# Reading a minibinder's interface with an NYN domain-containing protein

The surface covered on our target, an NYN domain-containing protein from candidate phyla bacteria, combines helices bearing aromatic side chains with loops rich in charged and polar residues. The binder is a helical miniprotein of 65 residues. Every structure and outcome here is computed, and none is measured.

Target sequence: MQIDKMGENKSKIKVYVDGANMFYAQKKLGWSFDWVKIKNKIEYEGELIECRYYTALKEGDEKMQSYLRYLDAVGFLPITKPLKKISEGDSFVYKANFDVEITADILLDKTNIDEIILFSGDSDFQYLLKRLKDAGKKVSIFSSKKTISWELKLVASNIIYFEKIRELIERKQNRPDFSERSVKLH

Starting binder: QELTEEERDARNMPRAKAMVRRDYPENAAIVISFLNTGDASAFNEEHLHVLDVFFGAFFFDADKQ

Predicted starting complex, target first:
Amino acid sequence: MQIDKMGENKSKIKVYVDGANMFYAQKKLGWSFDWVKIKNKIEYEGELIECRYYTALKEGDEKMQSYLRYLDAVGFLPITKPLKKISEGDSFVYKANFDVEITADILLDKTNIDEIILFSGDSDFQYLLKRLKDAGKKVSIFSSKKTISWELKLVASNIIYFEKIRELIERKQNRPDFSERSVKLH
Amino acid sequence: QELTEEERDARNMPRAKAMVRRDYPENAAIVISFLNTGDASAFNEEHLHVLDVFFGAFFFDADKQ
């Protein structure tokens, strides 16, 4: 363990990930995230109390189920609901959002935490952010400059853009150097 | 024309497996084991990295191959 937990009051952090929005962000960025690196970055900055990853599942989608088990092994608790298949003309679209679930989980949480981290650019979170700010809660938004809504930019107190931390979180094919896990990042 | 998610998954699965076999030959069997069992309780950080590479390729990077 590199961080001295006994000599410092660490910020207590809970993380909420809008899974569909993060798939969308990665596609628009043209590069993808290493969720182990993301977790490590957050743990370097504070005491990570819990991470939740919200995504819908189609019935029988064994590949997404396997991915969610992998994310769970990394430390992101999957929160799921059935994915609705909606007909649109001659084709189908799949729709689900987690505005209500994420909002409810944040607002009903009685845990004494210092910071809420939301991974999303979805404008539907604008009102939540306003209410959290009014309640004196520290909220940080992780999003891409390419996909964040203008509504969130208007109300967010702190936005961390994936483009600015790419070196820290980008998934790379080369084997990482595991001997340096304890090295602090600037 | 865009592929359906099912069509994309069927194209991407063999590509992601091939990439892991090519780049992580010592640990490629870990991917198959995890897909079959869902059990990562004995996995170390290197194993989680190989899984990350596989899932990244399956969901995101196989479109670039």
């Amino acid at each position: 363990m590199q961080i001295d937990k006994m000599g410092e009051n660490k910020s207590k952090i809970k993380v909420y990930v809008d899974g569909a929005n993060m798939f969308y962000a990665q596609k628009k960025l043209g590069w993808s995230f290493d969720w182990v690196k993301i977790k490590n970055k957050i743990e370097y900055e504070g005491e990570l109390i819990e991470c939740r990853y919200y995504t819908a599942l189609k019935e029988g989608d064994e590949k997404m189920q396997s991915y969610l088990r992998y994310l769970d092994a990394v430390g992101f608790l999957p929160i799921t609901k059935p994915l609705k298949k909606i007909s649109e003309g001659d084709s189908f679209v799949y729709k689900a959002n987690f505005d209500v679930e994420i909002t409810a989980d944040i607002l009903l949480d009685k845990t004494n935490i210092d910071e809420i981290i939301l991974f999303s650019g979805d404008s539907d979170f604008q009102y939540l952010l306003k209410r959290l700010k009014d309640a004196g809660k520290k909220v940080s938004i992780f999003s891409s400059k390419k996909t964040i809504s203008w509504e969130l930019k208007l109300v967010a107190s702190n936005i961390i853009y994936f483009e600015k931390i790419r070196e820290l979180i980008e998934r790379k094919q080369n084997r990482p150097d595991f001997s340096e896990r304890s090295v602090k990042l600037h | 024309q865009e592929l359906t998610e099912e069509e994309r998954d069927a194209r991407n699965m063999p590509r992601a497996k091939a990439m892991v076999r090519r780049d992580y030959p010592e640990n490629a069997a870990i991917v198959i084991s995890f897909l079959n069992t869902g059990d990562a309780s004995a996995f170390n950080e290197e194993h989680l990295h190989v899984l990350d590479v596989f899932f990244g390729a399956f969901f995101f990077d196989a479109d670039k191959q």

Each mutant is built on, and compared with, the reference: the best design so far. Changes are always in the binder.

## Asp9Leu and Leu51Met

Asp9, in helix 1, grazes target Lys63, while Leu51, in helix 3, rests against target Tyr70. Claim: this mutant is a better predicted binder than the reference. Agree or disagree?

Result: Disagree; it is predicted to bind worse. No reliable pose emerges, so the contacts cannot tell us why.

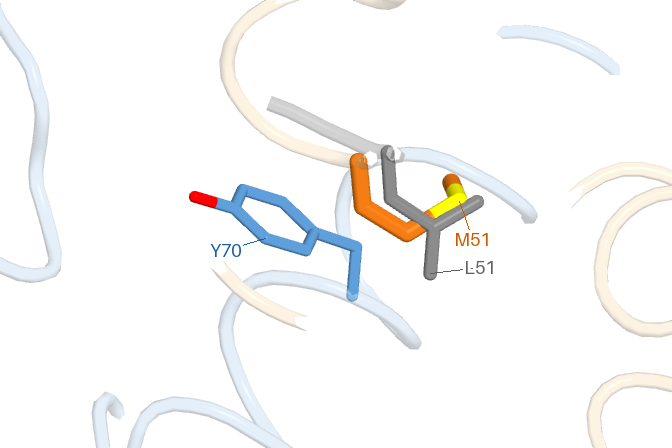
Leu51Met beside target Tyr70, with the old side chain gray, the new one orange and the target blue. Dashes in these pictures mark polar contacts in a single prediction; a bond that most other predictions lack is treated as absent in the text.

## Gly56Gln and Asp61Leu

In helix 3, Gly56 brushes target Arg171 and Asp61 brushes target Ser32. Would these changes be expected to mature affinity?

Result: No, predicted affinity erodes sharply, and the binder's placement becomes uncertain. Glutamine may crowd a spot where glycine fits, or leucine may suit polar surroundings poorly.

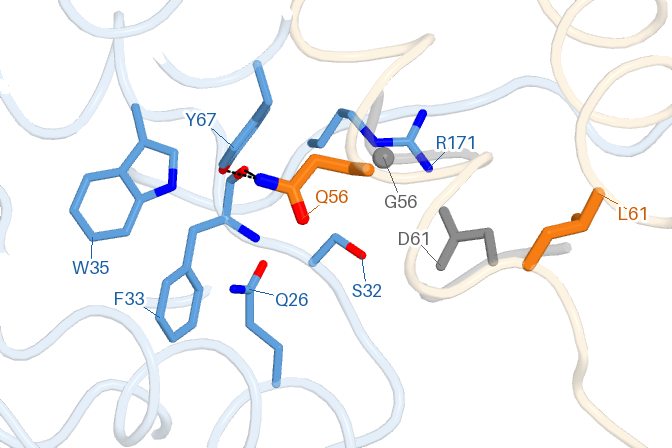
Gly56Gln and Asp61Leu, with target residues including Ser32, Trp35 and Arg171.

## Glu6Leu and Glu46Leu

Glu6, in helix 1, forms a salt bridge with target Lys58; Glu46, in helix 3, has no steady partner. Do two leucines weaken the modelled interaction?

Result: Yes, it is predicted to weaken greatly, with no dependable pose. Leucine cannot keep the salt bridge, a plausible cost, although either change could be responsible.

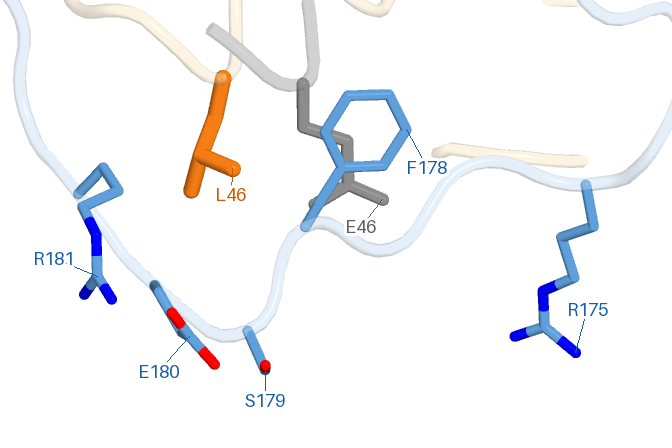
Glu46Leu, with target residues including Arg175, Phe178 and Arg181.

## Phe43Leu and Lys64Arg

Phe43 sits in a loop without a lasting target contact, and Lys64, in helix 3, just reaches target Gly30. Statement: these changes would impair predicted recognition. True?

Result: Not true; predicted recognition improves greatly, and this mutant becomes the reference. Leu43 grazes target Ala73, and Arg64 lies near the like-charged target Arg175, which hardly explains the gain.

The binder also shifts: its Glu5 gains a salt bridge to target Lys63, its Asn12 and Arg15 settle against target Phe178, and its Met13 leaves Lys63. This new seating may be the benefit, but we cannot credit either change alone.

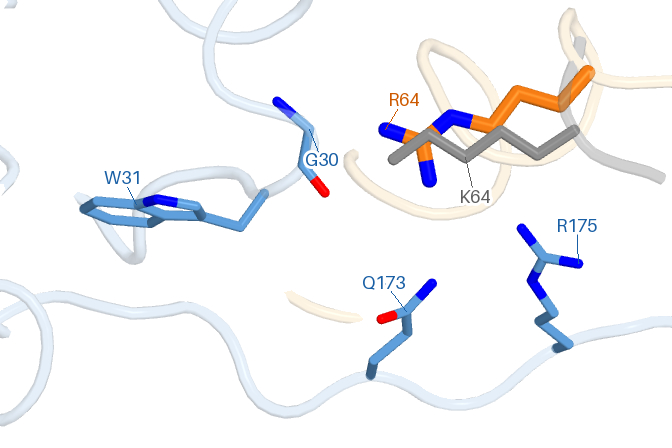
Lys64Arg, with target Gly30, Trp31, Gln173 and Arg175.

## Glu5Asn and Gly38Glu

Glu5, in helix 1, pairs with target Lys58 and Lys63, while loop residue Gly38 skims target Arg69. Should we expect a downgrade from the reference?

Result: Yes, a large predicted downgrade, without a trustworthy pose. Asparagine lacks the charge for those salt bridges, and replacing glycine may strain the loop.

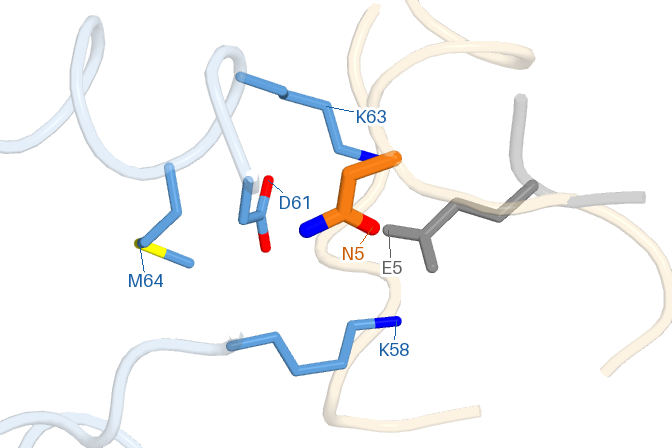
Glu5Asn laid onto the reference pose, with target Lys58, Asp61, Lys63 and Met64.

## Arg15Lys and Phe60Gly

Arg15, in helix 1, lies against target Phe178 and hydrogen-bonds to its backbone. Phe60, in helix 3, nestles among target Phe23, Gln26, Lys27 and Ser32. Do these changes improve complementarity?

Result: No, predicted binding worsens greatly. Neither new residue holds a contact, and the binder shifts, losing other contacts even as its Asp52 pairs with target Arg171. Removing a well-packed ring probably hurts, particularly since glycine also tends to destabilize helices.

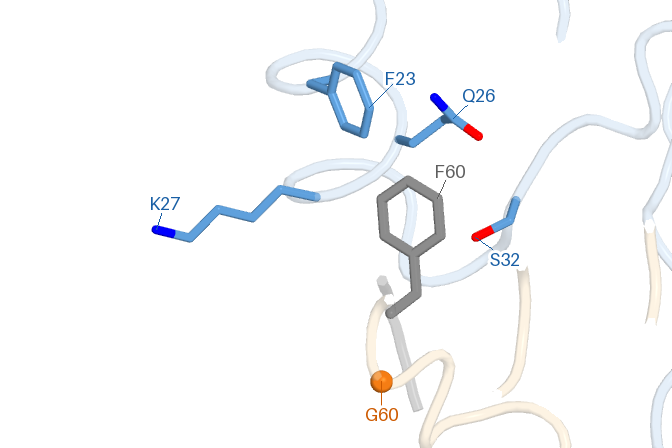
Phe60Gly, with target Phe23, Gln26, Lys27 and Ser32.

## His49Lys and Phe59Ile

In helix 3, His49 hydrogen-bonds to target Asp34 and leans on Val36 and Lys37. Binder Phe59 fits against target Phe23, Lys63, Met64 and Tyr67. Claim: this mutant is the better predicted binder. Agree or disagree?

Result: Disagree; it is predicted to bind far worse. Lys49 finds no steady partner, and Ile59 retains only target Lys63 and Tyr67. The rings likely supply a shape that flexible lysine and shorter isoleucine cannot match.

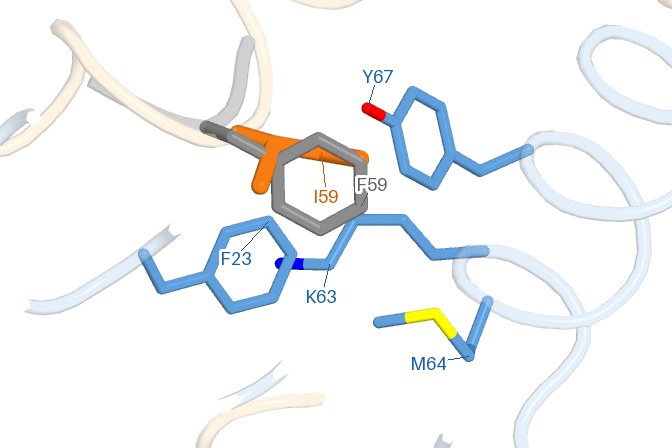
Phe59Ile, with target Phe23, Lys63, Met64 and Tyr67.

## Met19Val and Gly38Asn

Met19, in helix 1, lies along target Asn174 and Pro176; Gly38 lightly touches target Arg69. Would this pair be expected to mature affinity?

Result: No, predicted affinity erodes. Asn38 adds hydrogen bonds with target Ser66 and Arg69, but Val19 keeps only target Pro176, and binder Tyr24 loses its packing against Asn174. The lost packing may outweigh the new bonds.

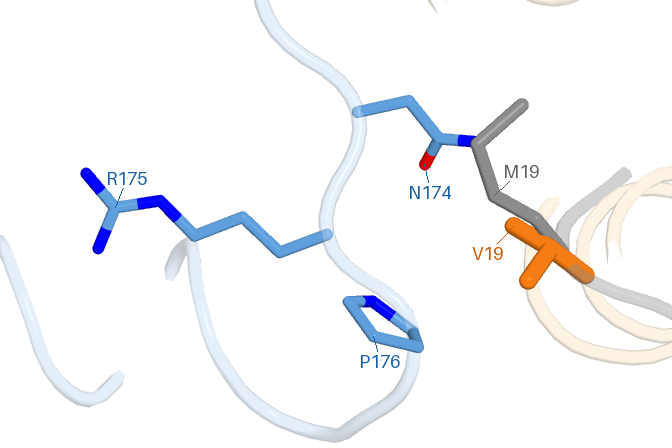
Met19Val, with target Asn174, Arg175 and Pro176.

## Tyr24Ile and Phe55Leu

Loop residue Tyr24 touches and hydrogen-bonds to target Asn174. Phe55, in helix 3, presses against target Ser66, Tyr67 and Tyr70. Do aliphatic replacements weaken the modelled interaction?

Result: Yes, the predicted loss is large, and no reliable pose remains. Leucine may fit the tyrosines less well than a flat ring, and isoleucine's side chain cannot hydrogen-bond.

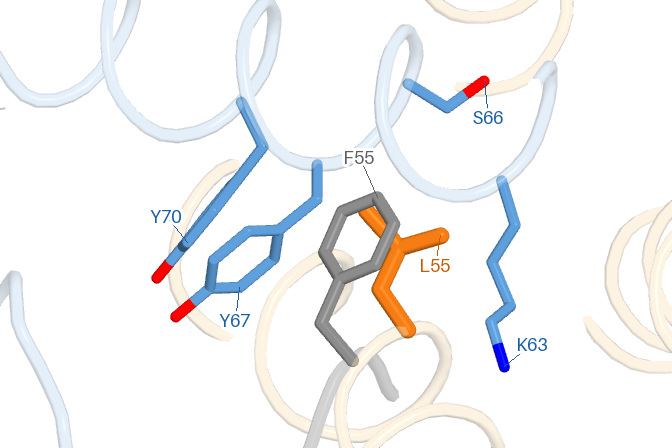
Phe55Leu, with target Lys63, Ser66, Tyr67 and Tyr70.

## His49Ile and Asp52Lys

His49 hydrogen-bonds to target Asp34. One helical turn along, Asp52 sits against that same acid and hydrogen-bonds to target Tyr70 and the backbone of Trp35. Statement: these changes would impair predicted recognition. True?

Result: True, predicted recognition suffers severely, and the pose is uncertain. Lysine near an acid looks attractive, but its bulk, or lost hydrogen bonds at either position, may cost more.

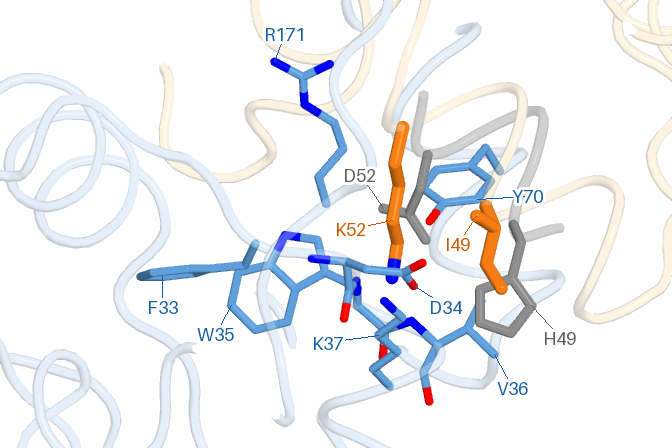
His49Ile and Asp52Lys laid onto the reference pose, with target residues including Asp34, Trp35 and Tyr70.

## Phe58Leu

Phe58, in helix 3, rests on target Lys63. Should we expect leucine here to be a downgrade?

Result: No, it is a predicted upgrade and joins the reference. Leu58 only grazes target Lys63, and binder Glu5 loses its salt bridge to that lysine, so the contacts leave the gain unexplained.

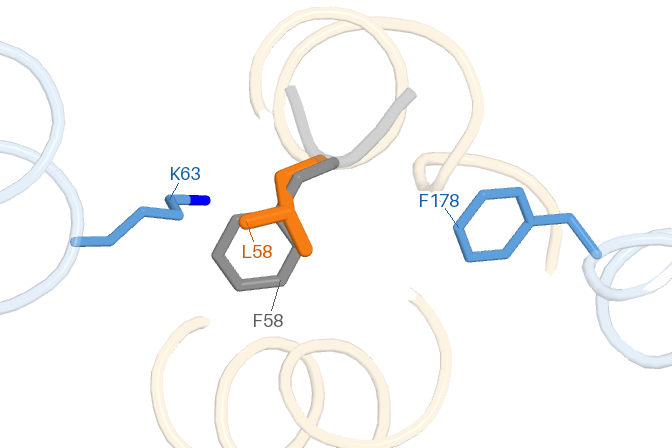
Phe58Leu, with target Lys63 and Phe178.

## Met19His

In the new reference, Met19 lies against target Asn174. Does histidine improve complementarity?

Result: No, predicted binding worsens. His19 scarcely reaches Asn174. Valine also lost this contact, suggesting that methionine's long, flexible chain suits the target loop.

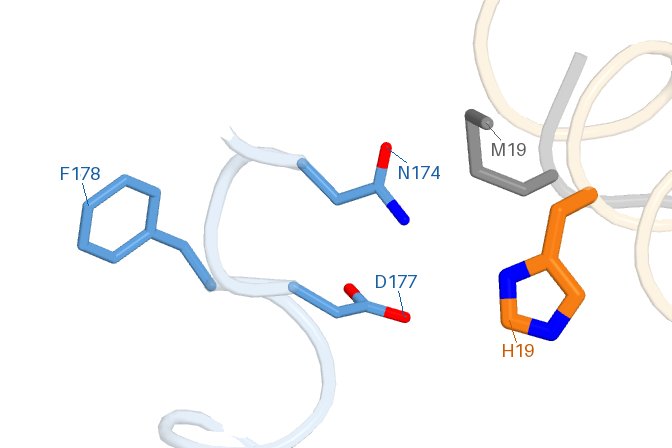
Met19His, with target Asn174, Asp177 and Phe178.

## Ala16Phe and Glu45Val

Ala16, in helix 1, brushes target Phe178. Glu45, in helix 3, leans on target Val36 and hydrogen-bonds to Asn40. Claim: this mutant is the better predicted binder. Agree or disagree?

Result: Disagree; it is predicted to bind far worse, although binder Leu58 closes on target Lys63. Phe16 merely skims target Asn174, and Val45 target Val36. The mutant seems to surrender a hydrogen bond and packing for little return.

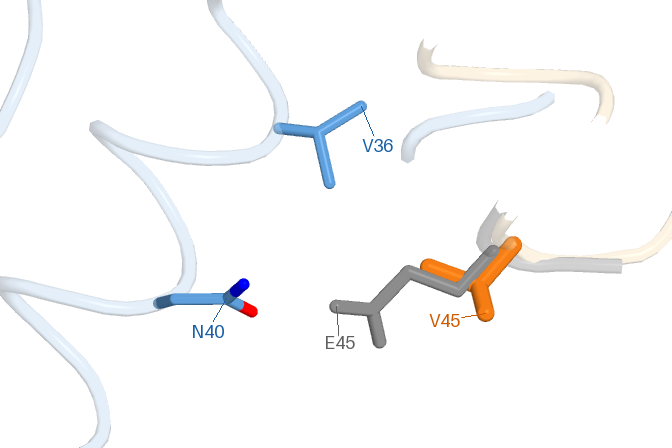
Glu45Val, with target Val36 and Asn40.

## Asp23Trp

Asp23, in helix 1, has no steady target partner in the reference. Would tryptophan be expected to mature affinity?

Result: No, predicted affinity falls. Trp23 lies against target Arg175 and Pro176, and binder Leu58 against target Lys63, so added contact does not guarantee a gain. Perhaps an acid better suits the nearby arginine.

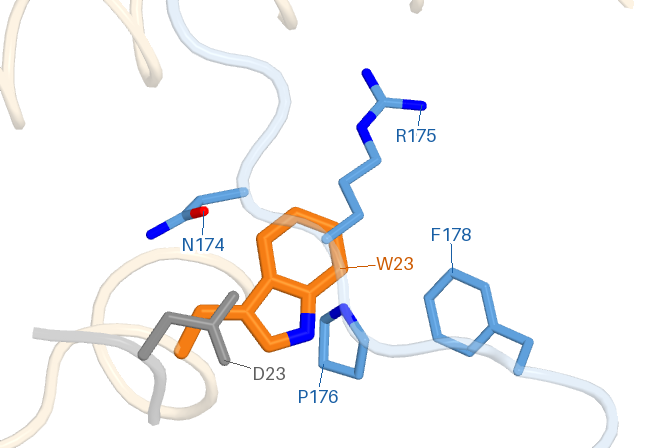
Asp23Trp, with target Asn174, Arg175, Pro176 and Phe178.

## Asp52Ser and Ala57Phe

Asp52 still hydrogen-bonds to target Trp35 and Tyr70 beside the like-charged Asp34. Ala57, also in binder helix 3, just reaches target Arg171, Asn174 and Phe178. Do these changes weaken the modelled interaction?

Result: No, it is predicted to tighten, and both changes are kept. Ser52 hydrogen-bonds to target Asp34, and Phe57 rests on target Asn174. Binder Leu48 and Leu58 gain packing against target Val36 and Lys63, respectively. Relieved repulsion and added packing may both contribute.

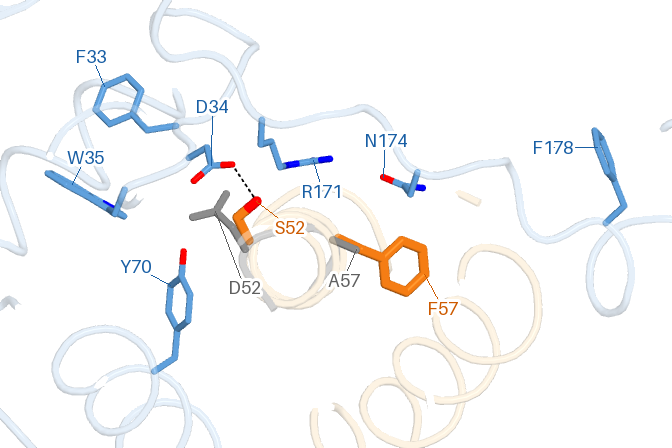
Asp52Ser and Ala57Phe, with target residues including Asp34, Tyr70 and Asn174.

## What this target wants from a binder

The best design carries Phe43Leu, Asp52Ser, Ala57Phe, Phe58Leu and Lys64Arg. It is predicted to bind far better than the start, with a confidently modelled interface.

Final binder: QELTEEERDARNMPRAKAMVRRDYPENAAIVISFLNTGDASALNEEHLHVLSVFFGFLFFDADRQ

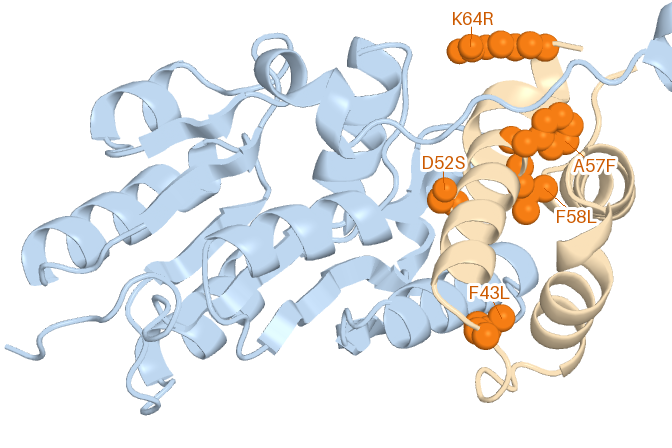
The final complex, with the target pale blue, the binder pale orange and side chains that differ from the start as orange spheres.

The predictions favor an interface carried by binder helix 3. Its Phe55, Phe59 and Phe60 cover the target patch around Phe23, Tyr67 and Tyr70, supported by binder Phe34, Leu48 and Leu51. Rings are not preferred everywhere: leucine does better at binder position 58.

Around target Asp34 and Asn40, they favor hydrogen bonds from binder Glu45, His49 and a small, neutral Ser52. Against target Asn174, they favor flexible Met19 and, in company with Ser52, bulky Phe57. At the edges, binder acids Glu5, Asp9 and Asp61 pair with target Lys58, Lys63 and Arg171, respectively.

Most changes come in pairs, so individual assignments remain tentative. Still, the predictions argue against shrinking the central phenylalanines, trading paired polar residues for hydrophobic ones, or adding bulk merely to gain contact.